# Side-chain substitutions in an antibody against a streptococcal DUF2969 protein

The surface covered by this antibody comprised an exposed loop ending in a pair of glutamates, neighbouring strands bearing both charged and aromatic side chains, and a second loop presenting an arginine. It belonged to a DUF2969 family protein from an unclassified Streptococcus, and the sequence used may represent only one domain.

Target sequence: MTKQEALEIIKNENLKVNWFNSHPVEENEMVIEQKEEFYNVYGTDERAAILGIVETFNSLSEALENLIYRARL

Starting antibody Fv: VH: EVQLVESGGGVVQPGRSLRLSCAASEFTFSDHNMHWVRQAPGKGLEWVALIYSDGSRKYYADSVKGRFTISRDNSKNTLYLQMNSLRAEDTAVYYCARDNSEDPWRPGHMDVWGQGTTVTVSS VL: EIVMTQSPAFMSATPGDKVNISCKASQDVHSFVNWYQQKPGEAAIFIIQEASTLAPGISPRFSGSGYGTDFTLTINNIESEDAAYYFCLQIYSAFMTFGGGTKVEIK

The two are predicted to dock like this:
């Protein structure tokens, strides 16, 4: 999955995603961010705290697939 | 020059309400996110609330959530803080602050502060 | 809630000293930490943006560094007018939090 493909899905399905720290971490959203050579994906609760576990990927494509799958739930 | 003037502070009993106002002048108020920050006597700064420039998003510190409501009237260039169910620990100087981040989606760039208004909650 | 822990709580310095103030976050906040100066009885002044960018009009004696969880405000060649409280603020979350503050006194 490419960045462009993911952004189209996010827009078309109105998914609540924080795209690479484009805004402060907010409540009830999926976050994708880059830390060094890795990508982190996590969800947030009603207080913008990490909900569950932060998943880390070496591959942007795998990170984006995980992000979209979890944002749809 | 850019000015923020707080008003509405006073001495009140626990459980009562107050409404603070912050009058803005000499800048386009509707272009800026706004904050309330408080400081208890002899203590550090505590961020209280944020409202986005169009009023669409509001965020509160845990200590005030459910009791305080931030709002704005862009036609009157005025920021408000409705404070309900006041407690002794709400005693503080309350500052309004303008956010002037170059990135409007990243607030926290409080470049202009008012002189503050004092709220005392005492039985 | 993201907790910002400042150290030391208090320090005394001599004019000309280099002073370092630490701020540690309870989780990774990347570079999203601002710094404020507050003199007694006054409103705060914005001094450092996003860990390291000096705010407009602020003396270049101030600098900031850090990434992730560990942040430092540095005051080079400290002067008597730098006596103040210094606060870090994390802006990584929409639910912002200040550090507890560091009081700097000049002898």

All structures, and all gains or losses in binding, were computational estimates rather than measurements. Numbering ran sequentially along each chain. Antibody residues are marked heavy-chain or light-chain, and their contact partners are always target residues. Each variant was built on and compared with the baseline, the best design up to that point.

## 1. Light-chain Y92V and F95Y

The computed effect of light-chain Y92V with F95Y was strongly negative for binding. In CDR-L3, Y92 had lain against V25, paired with its backbone and hydrogen-bonded to E33 and Y42, while F95 had rested on R47 and A48. The variant could not be placed reliably on the target. Valine lacks tyrosine's reach and hydroxyl, which may explain the loss.

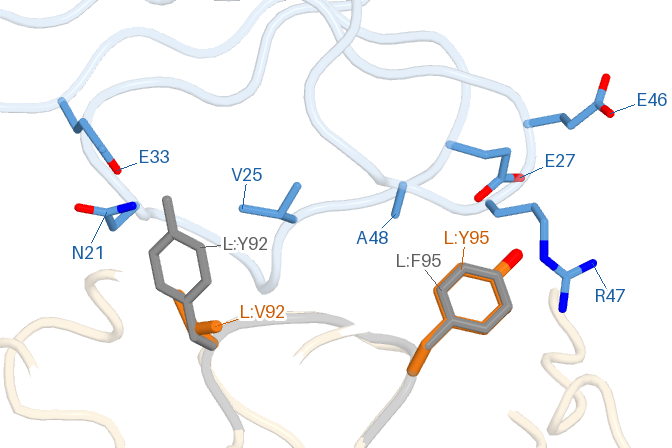
Light-chain Y92V and F95Y overlaid on the baseline pose near V25, E33, R47 and A48, with old side chains gray, new ones orange and target residues blue. Only one of the repeated predictions is pictured each time, with dashes for its possible hydrogen bonds; the description keeps to bonds found in a majority of the models.

## 2. Heavy-chain Y52F and D103G

With heavy-chain Y52F and D103G in place, predicted binding was much weaker than for the baseline. Y52 in CDR-H2 had only grazed P24 and E26, and D103 in CDR-H3 had grazed S22. Such light contacts did not explain why no dependable binding arrangement emerged, although glycine may have loosened CDR-H3.

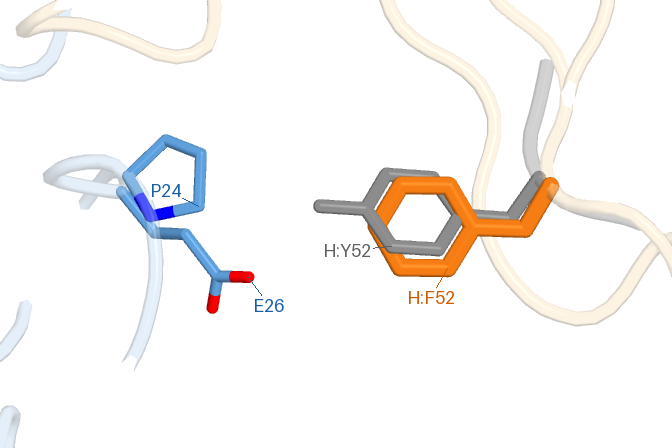
Heavy-chain Y52F beside target P24 and E26.

## 3. Heavy-chain Y52F and P107E

Heavy-chain Y52F with P107E left the baseline a large advantage in predicted binding. Besides removing the Y52 hydroxyl again, this variant replaced a CDR-H3 proline that had nestled against P24, and its position on the target became uncertain. A flexible, charged glutamate was plausibly a poor substitute in that nonpolar contact.

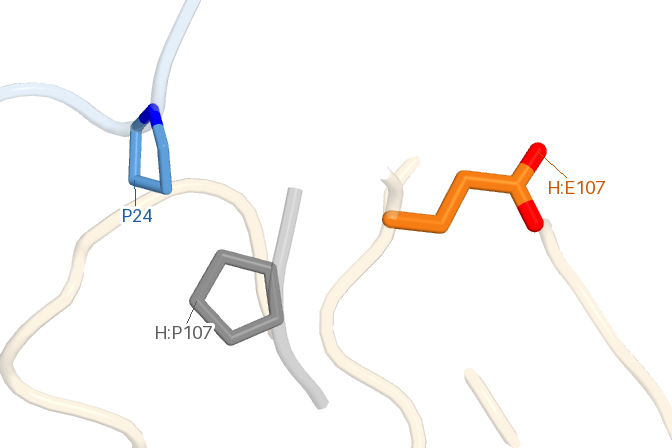
Heavy-chain P107E near target P24, overlaid on the baseline pose.

## 4. Heavy-chain D103N and light-chain S93R

As a result of heavy-chain D103N and light-chain S93R, predicted affinity fell sharply. Both sites had made only glancing contact, D103 with S22 and S93 with P24, V25 and A48. No reliable complex was modelled. Arginine may have been too bulky for this part of CDR-L3, but the lost aspartate charge could also have mattered.

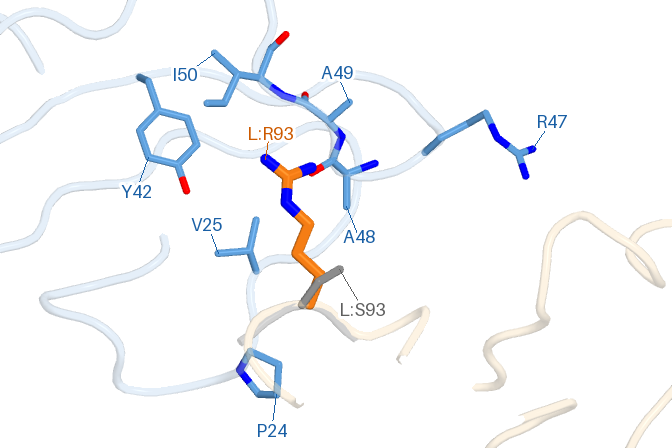
Light-chain S93R near target P24, V25 and A48, overlaid on the baseline pose.

## 5. Heavy-chain R57G and R106S

Carrying heavy-chain R57G and R106S, the modelled complex appeared far less stable than the baseline. R57 in CDR-H2 had formed a salt bridge with E26. R106 in CDR-H3 had stretched across H23 and P24 and hydrogen-bonded to the N21 backbone. Glycine and serine offer neither that length nor that charge, a likely reason the variant found no convincing placement.

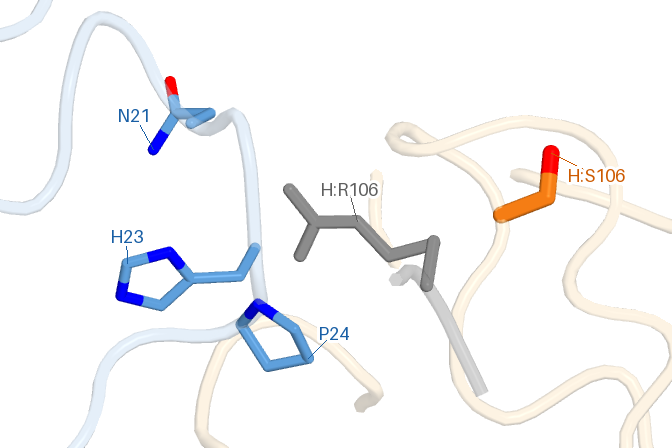
Heavy-chain R106S beside target N21, H23 and P24.

## 6. Heavy-chain Y59F and W105A

Heavy-chain Y59F with W105A was computed to be positive for binding. In CDR-H2, F59 kept the ring contact with E26 but gave up tyrosine's hydrogen bonds to E26 and E27. In CDR-H3, A105 skimmed S22, H23 and P24, as tryptophan had.

The contacts did not explain the gain, though they suggested that both the hydroxyl and the large indole were dispensable. Both substitutions entered the baseline.

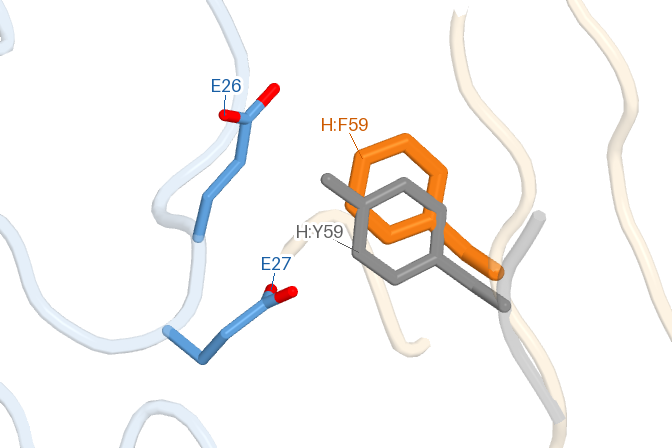
Heavy-chain Y59F beside target E26 and E27.

## 7. Heavy-chain R106I and light-chain D28S

With heavy-chain R106I and light-chain D28S, binding was predicted to be far weaker than for the new baseline. There, R106 had covered H23 and P24 and hydrogen-bonded to the backbone of N21 and H23, while D28 in CDR-L1 had formed a salt bridge with K35. The variant could not be positioned with confidence, perhaps because isoleucine's side chain donates no hydrogen bonds and serine carries no charge.

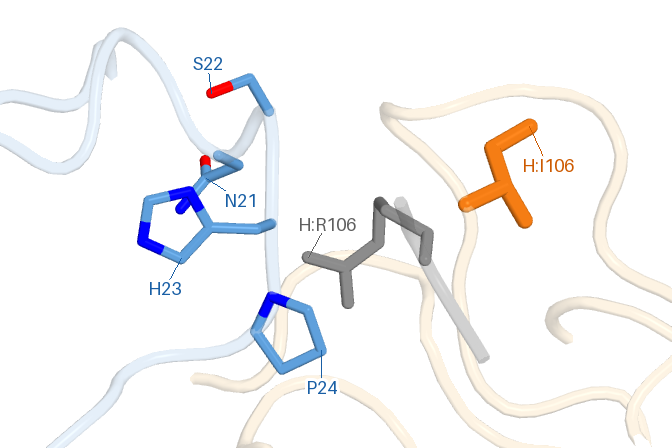
Heavy-chain R106I near target N21, H23 and P24, overlaid on the baseline pose.

## 8. Heavy-chain R57L and light-chain F32Y

Against heavy-chain R57L with light-chain F32Y, the baseline won the predicted binding comparison by a wide margin. Leucine could not reproduce the salt bridge to E26, and tyrosine added a hydroxyl to the CDR-L1 ring that had leaned on N21. No trustworthy arrangement resulted. Loss of charge pairing was the simpler explanation, but the hydroxyl could not be excluded.

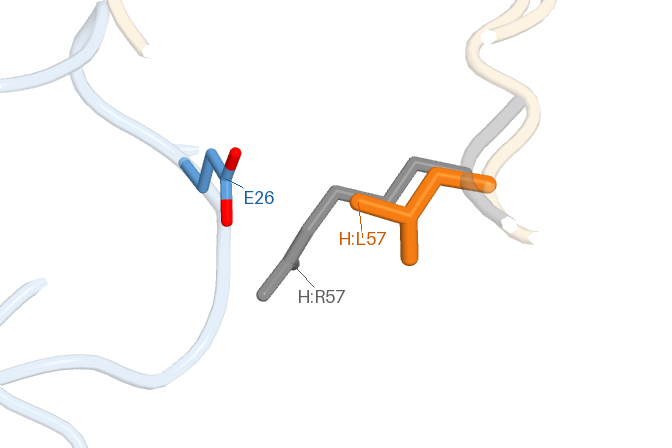
Heavy-chain R57L near target E26, overlaid on the baseline pose.

## 9. Heavy-chain Y52R and R57H

Heavy-chain Y52R and R57H together greatly decreased predicted affinity. The pair moved a positive charge from position 57, where it had engaged E26, to position 52, which had only brushed P24 and E26. The variant's placement was unresolved. Histidine is shorter than arginine and mostly neutral, and a charge elsewhere in CDR-H2 apparently did not compensate.

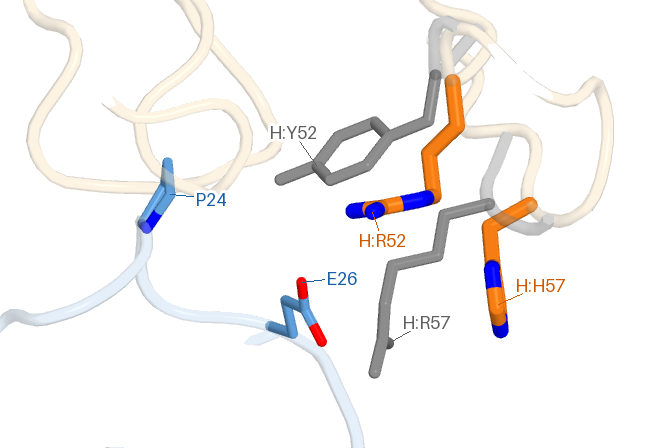
Heavy-chain Y52R and R57H near target P24 and E26, overlaid on the baseline pose.

## 10. Heavy-chain R57K and light-chain F95Y

With heavy-chain R57K and light-chain F95Y, the modelled complex appeared more stable than the baseline. K57 preserved the salt bridge and also settled against E26, as suits a long, flexible, basic side chain. Y95 kept contact with A48 and exchanged packing against R47 for a hydrogen bond to E27.

Either substitution could have supplied the gain, and both were carried forward. Since F95Y was tolerated here, Y92V became the likelier cause of the loss in variant 1.

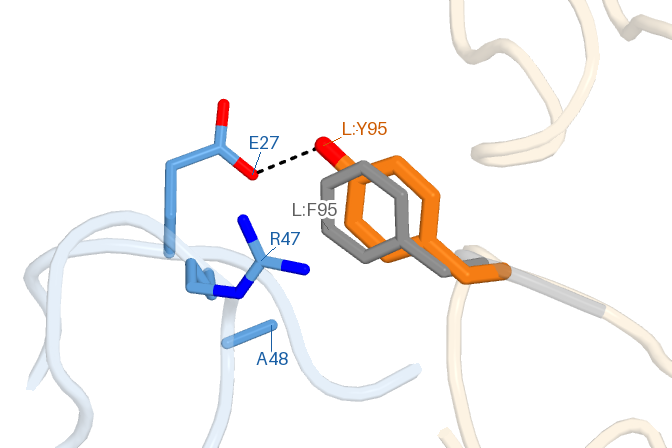
Light-chain F95Y beside target E27, R47 and A48.

## 11. Heavy-chain K57R and light-chain H30Y

The computed outcome of heavy-chain K57R with light-chain H30Y was negative for binding. The restored arginine kept the E26 salt bridge but lost lysine's packing. In CDR-L1, H30 had rested against E33; Y30 retained this contact, hydrogen-bonded to E33 and reached K35. The added contacts brought no net benefit, either because lysine suited E26 better or because tyrosine carried a cost the contacts did not reveal.

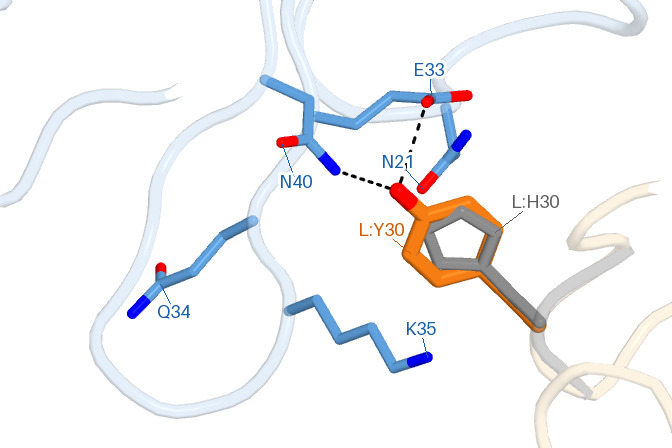
Light-chain H30Y beside target N21, E33 and K35.

## 12. Heavy-chain Y52K and light-chain A94L

With heavy-chain Y52K and light-chain A94L in place, predicted binding fell far below the baseline. Y52 had made marginal contact with P24, whereas A94 in CDR-L3 had formed a backbone-to-backbone hydrogen bond with V25. No dependable complex emerged. Leucine has the same backbone groups, so any harm from it probably came from crowding that close approach.

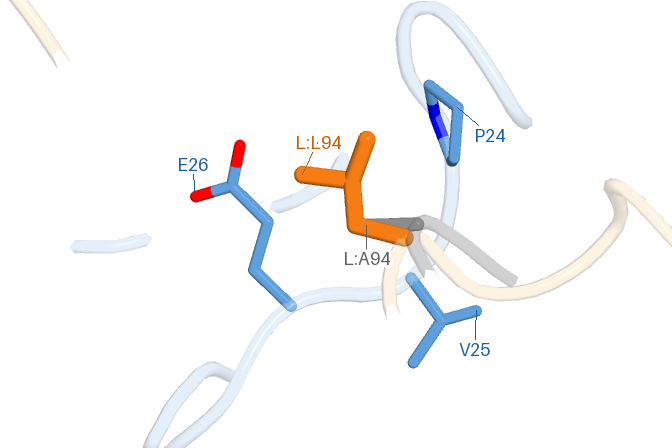
Light-chain A94L beside target P24, V25 and E26.

## 13. Heavy-chain D103E and R106N

Heavy-chain D103E with R106N was at a large predicted binding disadvantage to the baseline. E103 lost the faint contact with S22. R106 had lain across H23 and P24 and hydrogen-bonded to the H23 backbone, but N106 merely brushed N21. Heavy-chain Y52 gained a hydrogen bond to E26 without offsetting these losses. Asparagine, although polar, seemed too short to do arginine's work.

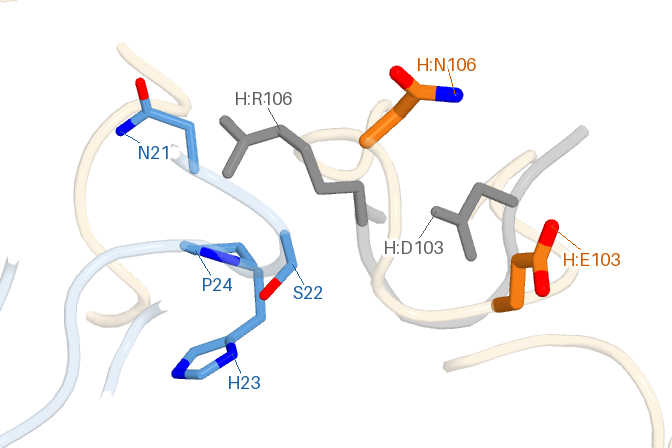
Heavy-chain D103E and R106N beside target N21, S22, H23 and P24.

## 14. Heavy-chain R106W and light-chain S93V

As a result of heavy-chain R106W and light-chain S93V, computed affinity dropped steeply. A rigid indole replaced the arginine along H23 and P24, and a branched side chain replaced the serine skirting P24 and V25. The variant had no well-defined position on the target, suggesting that bulk could not replace arginine's flexible reach, that valine crowded CDR-L3, or both.

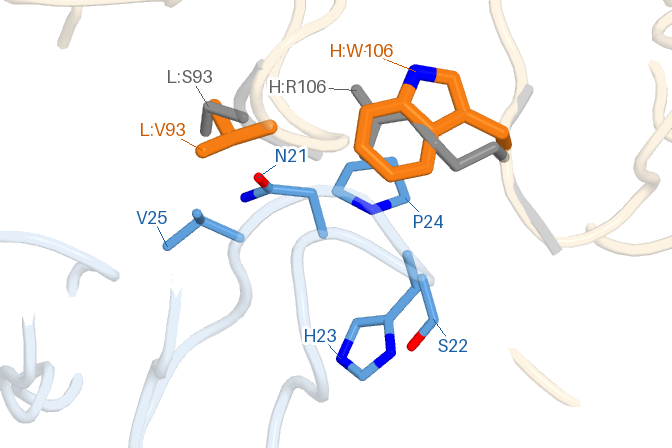
Heavy-chain R106W and light-chain S93V near target H23, P24 and V25, overlaid on the baseline pose.

## 15. Light-chain D28T and F32E

Carrying light-chain D28T and F32E, the complex was predicted to be much less stable than the baseline. D28 had lain against K35 in a salt bridge, and F32 had rested on N21. Neither replacement maintained contact with the target. CDR-L1 had lost a complementary charge and an aromatic face, and the new glutamate evidently restored neither interaction.

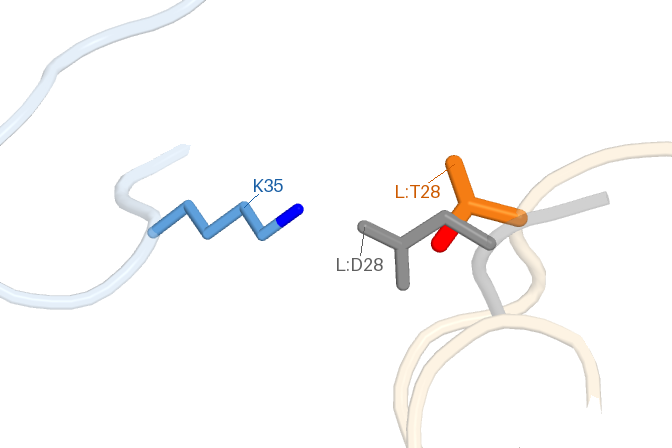
Light-chain D28T beside target K35.

## 16. Heavy-chain Y52V and light-chain D28I

Heavy-chain Y52V with light-chain D28I was computed to be strongly negative for binding. Valine removed the ring at the edge of P24, and isoleucine put hydrocarbon where a carboxylate had met K35. The variant could not be placed reliably. As with serine and threonine at light-chain position 28, the missing charge was a plausible contributor.

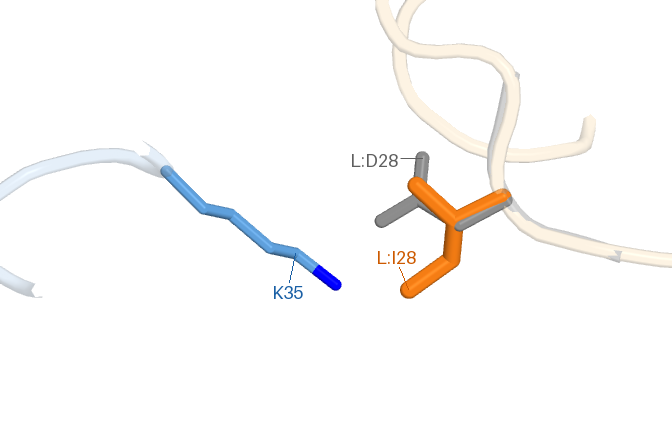
Light-chain D28I near target K35, overlaid on the baseline pose.

## 17. Heavy-chain R106D and light-chain Y92S

With heavy-chain R106D and light-chain Y92S, modelled binding was far weaker than for the baseline. Aspartate shortened the side chain spanning H23 and P24 and reversed its charge. Serine removed the ring that had lain against V25 and E33 and carried a hydroxyl to E33 and Y42. No credible arrangement remained, probably because neither small residue could reach these partners.

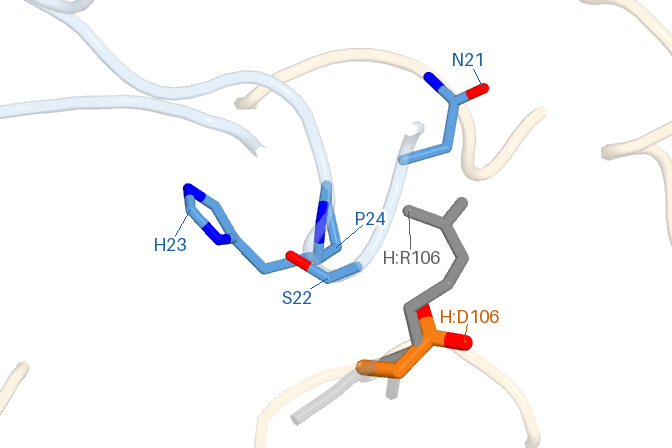
Heavy-chain R106D near target N21, H23 and P24, overlaid on the baseline pose.

## The final design

Variant 10 was the best design overall, carrying heavy-chain R57K, Y59F and W105A and light-chain F95Y. Its predicted binding was far better than that of the starting antibody, and its interface was modelled with moderate confidence.

Final sequence: VH: EVQLVESGGGVVQPGRSLRLSCAASEFTFSDHNMHWVRQAPGKGLEWVALIYSDGSKKFYADSVKGRFTISRDNSKNTLYLQMNSLRAEDTAVYYCARDNSEDPARPGHMDVWGQGTTVTVSS VL: EIVMTQSPAFMSATPGDKVNISCKASQDVHSFVNWYQQKPGEAAIFIIQEASTLAPGISPRFSGSGYGTDFTLTINNIESEDAAYYFCLQIYSAYMTFGGGTKVEIK

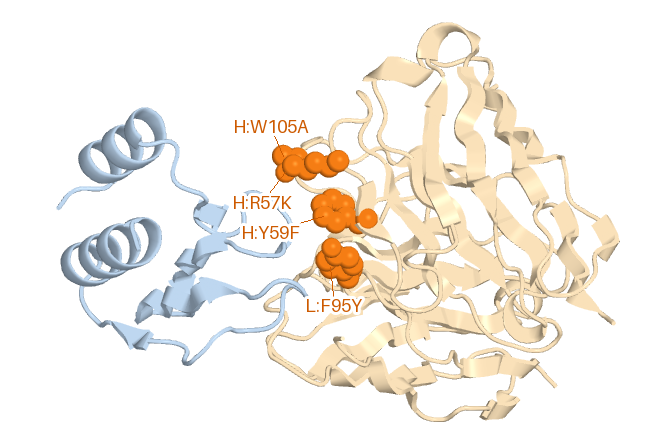
The final complex, with the target pale blue, the antibody pale orange and side chains that differ from the start shown as orange spheres.

## What this target asks of a binder

Because substitutions came in pairs, the preferences at individual positions remained inferences.

Along the target loop from N21 to V25, the predictions favored arginine at heavy-chain 106, proline at heavy-chain 107 and phenylalanine at light-chain 32. They also favored tyrosine at light-chain 92, linking V25 to E33 and Y42, followed by small residues at 93 and 94, where CDR-L3 met the V25 backbone.

At the target's charged sites, they favored a long basic side chain at heavy-chain 57 for E26 and aspartate at light-chain 28 for K35. The best combination placed lysine at heavy-chain 57, phenylalanine at heavy-chain 59 against E26, and tyrosine at light-chain 95 to reach E27. Light-chain H30 lay against E33. In the framework, heavy-chain D62 paired with R47 and light-chain Y67 met K35, though neither was varied.

The predictions argued against removing the complementary charges, replacing heavy-chain R106 or shrinking light-chain Y92. They also urged caution at the margins: heavy-chain W105 could give way to alanine, yet every variant altering the lightly contacting heavy-chain Y52 or D103 fared much worse.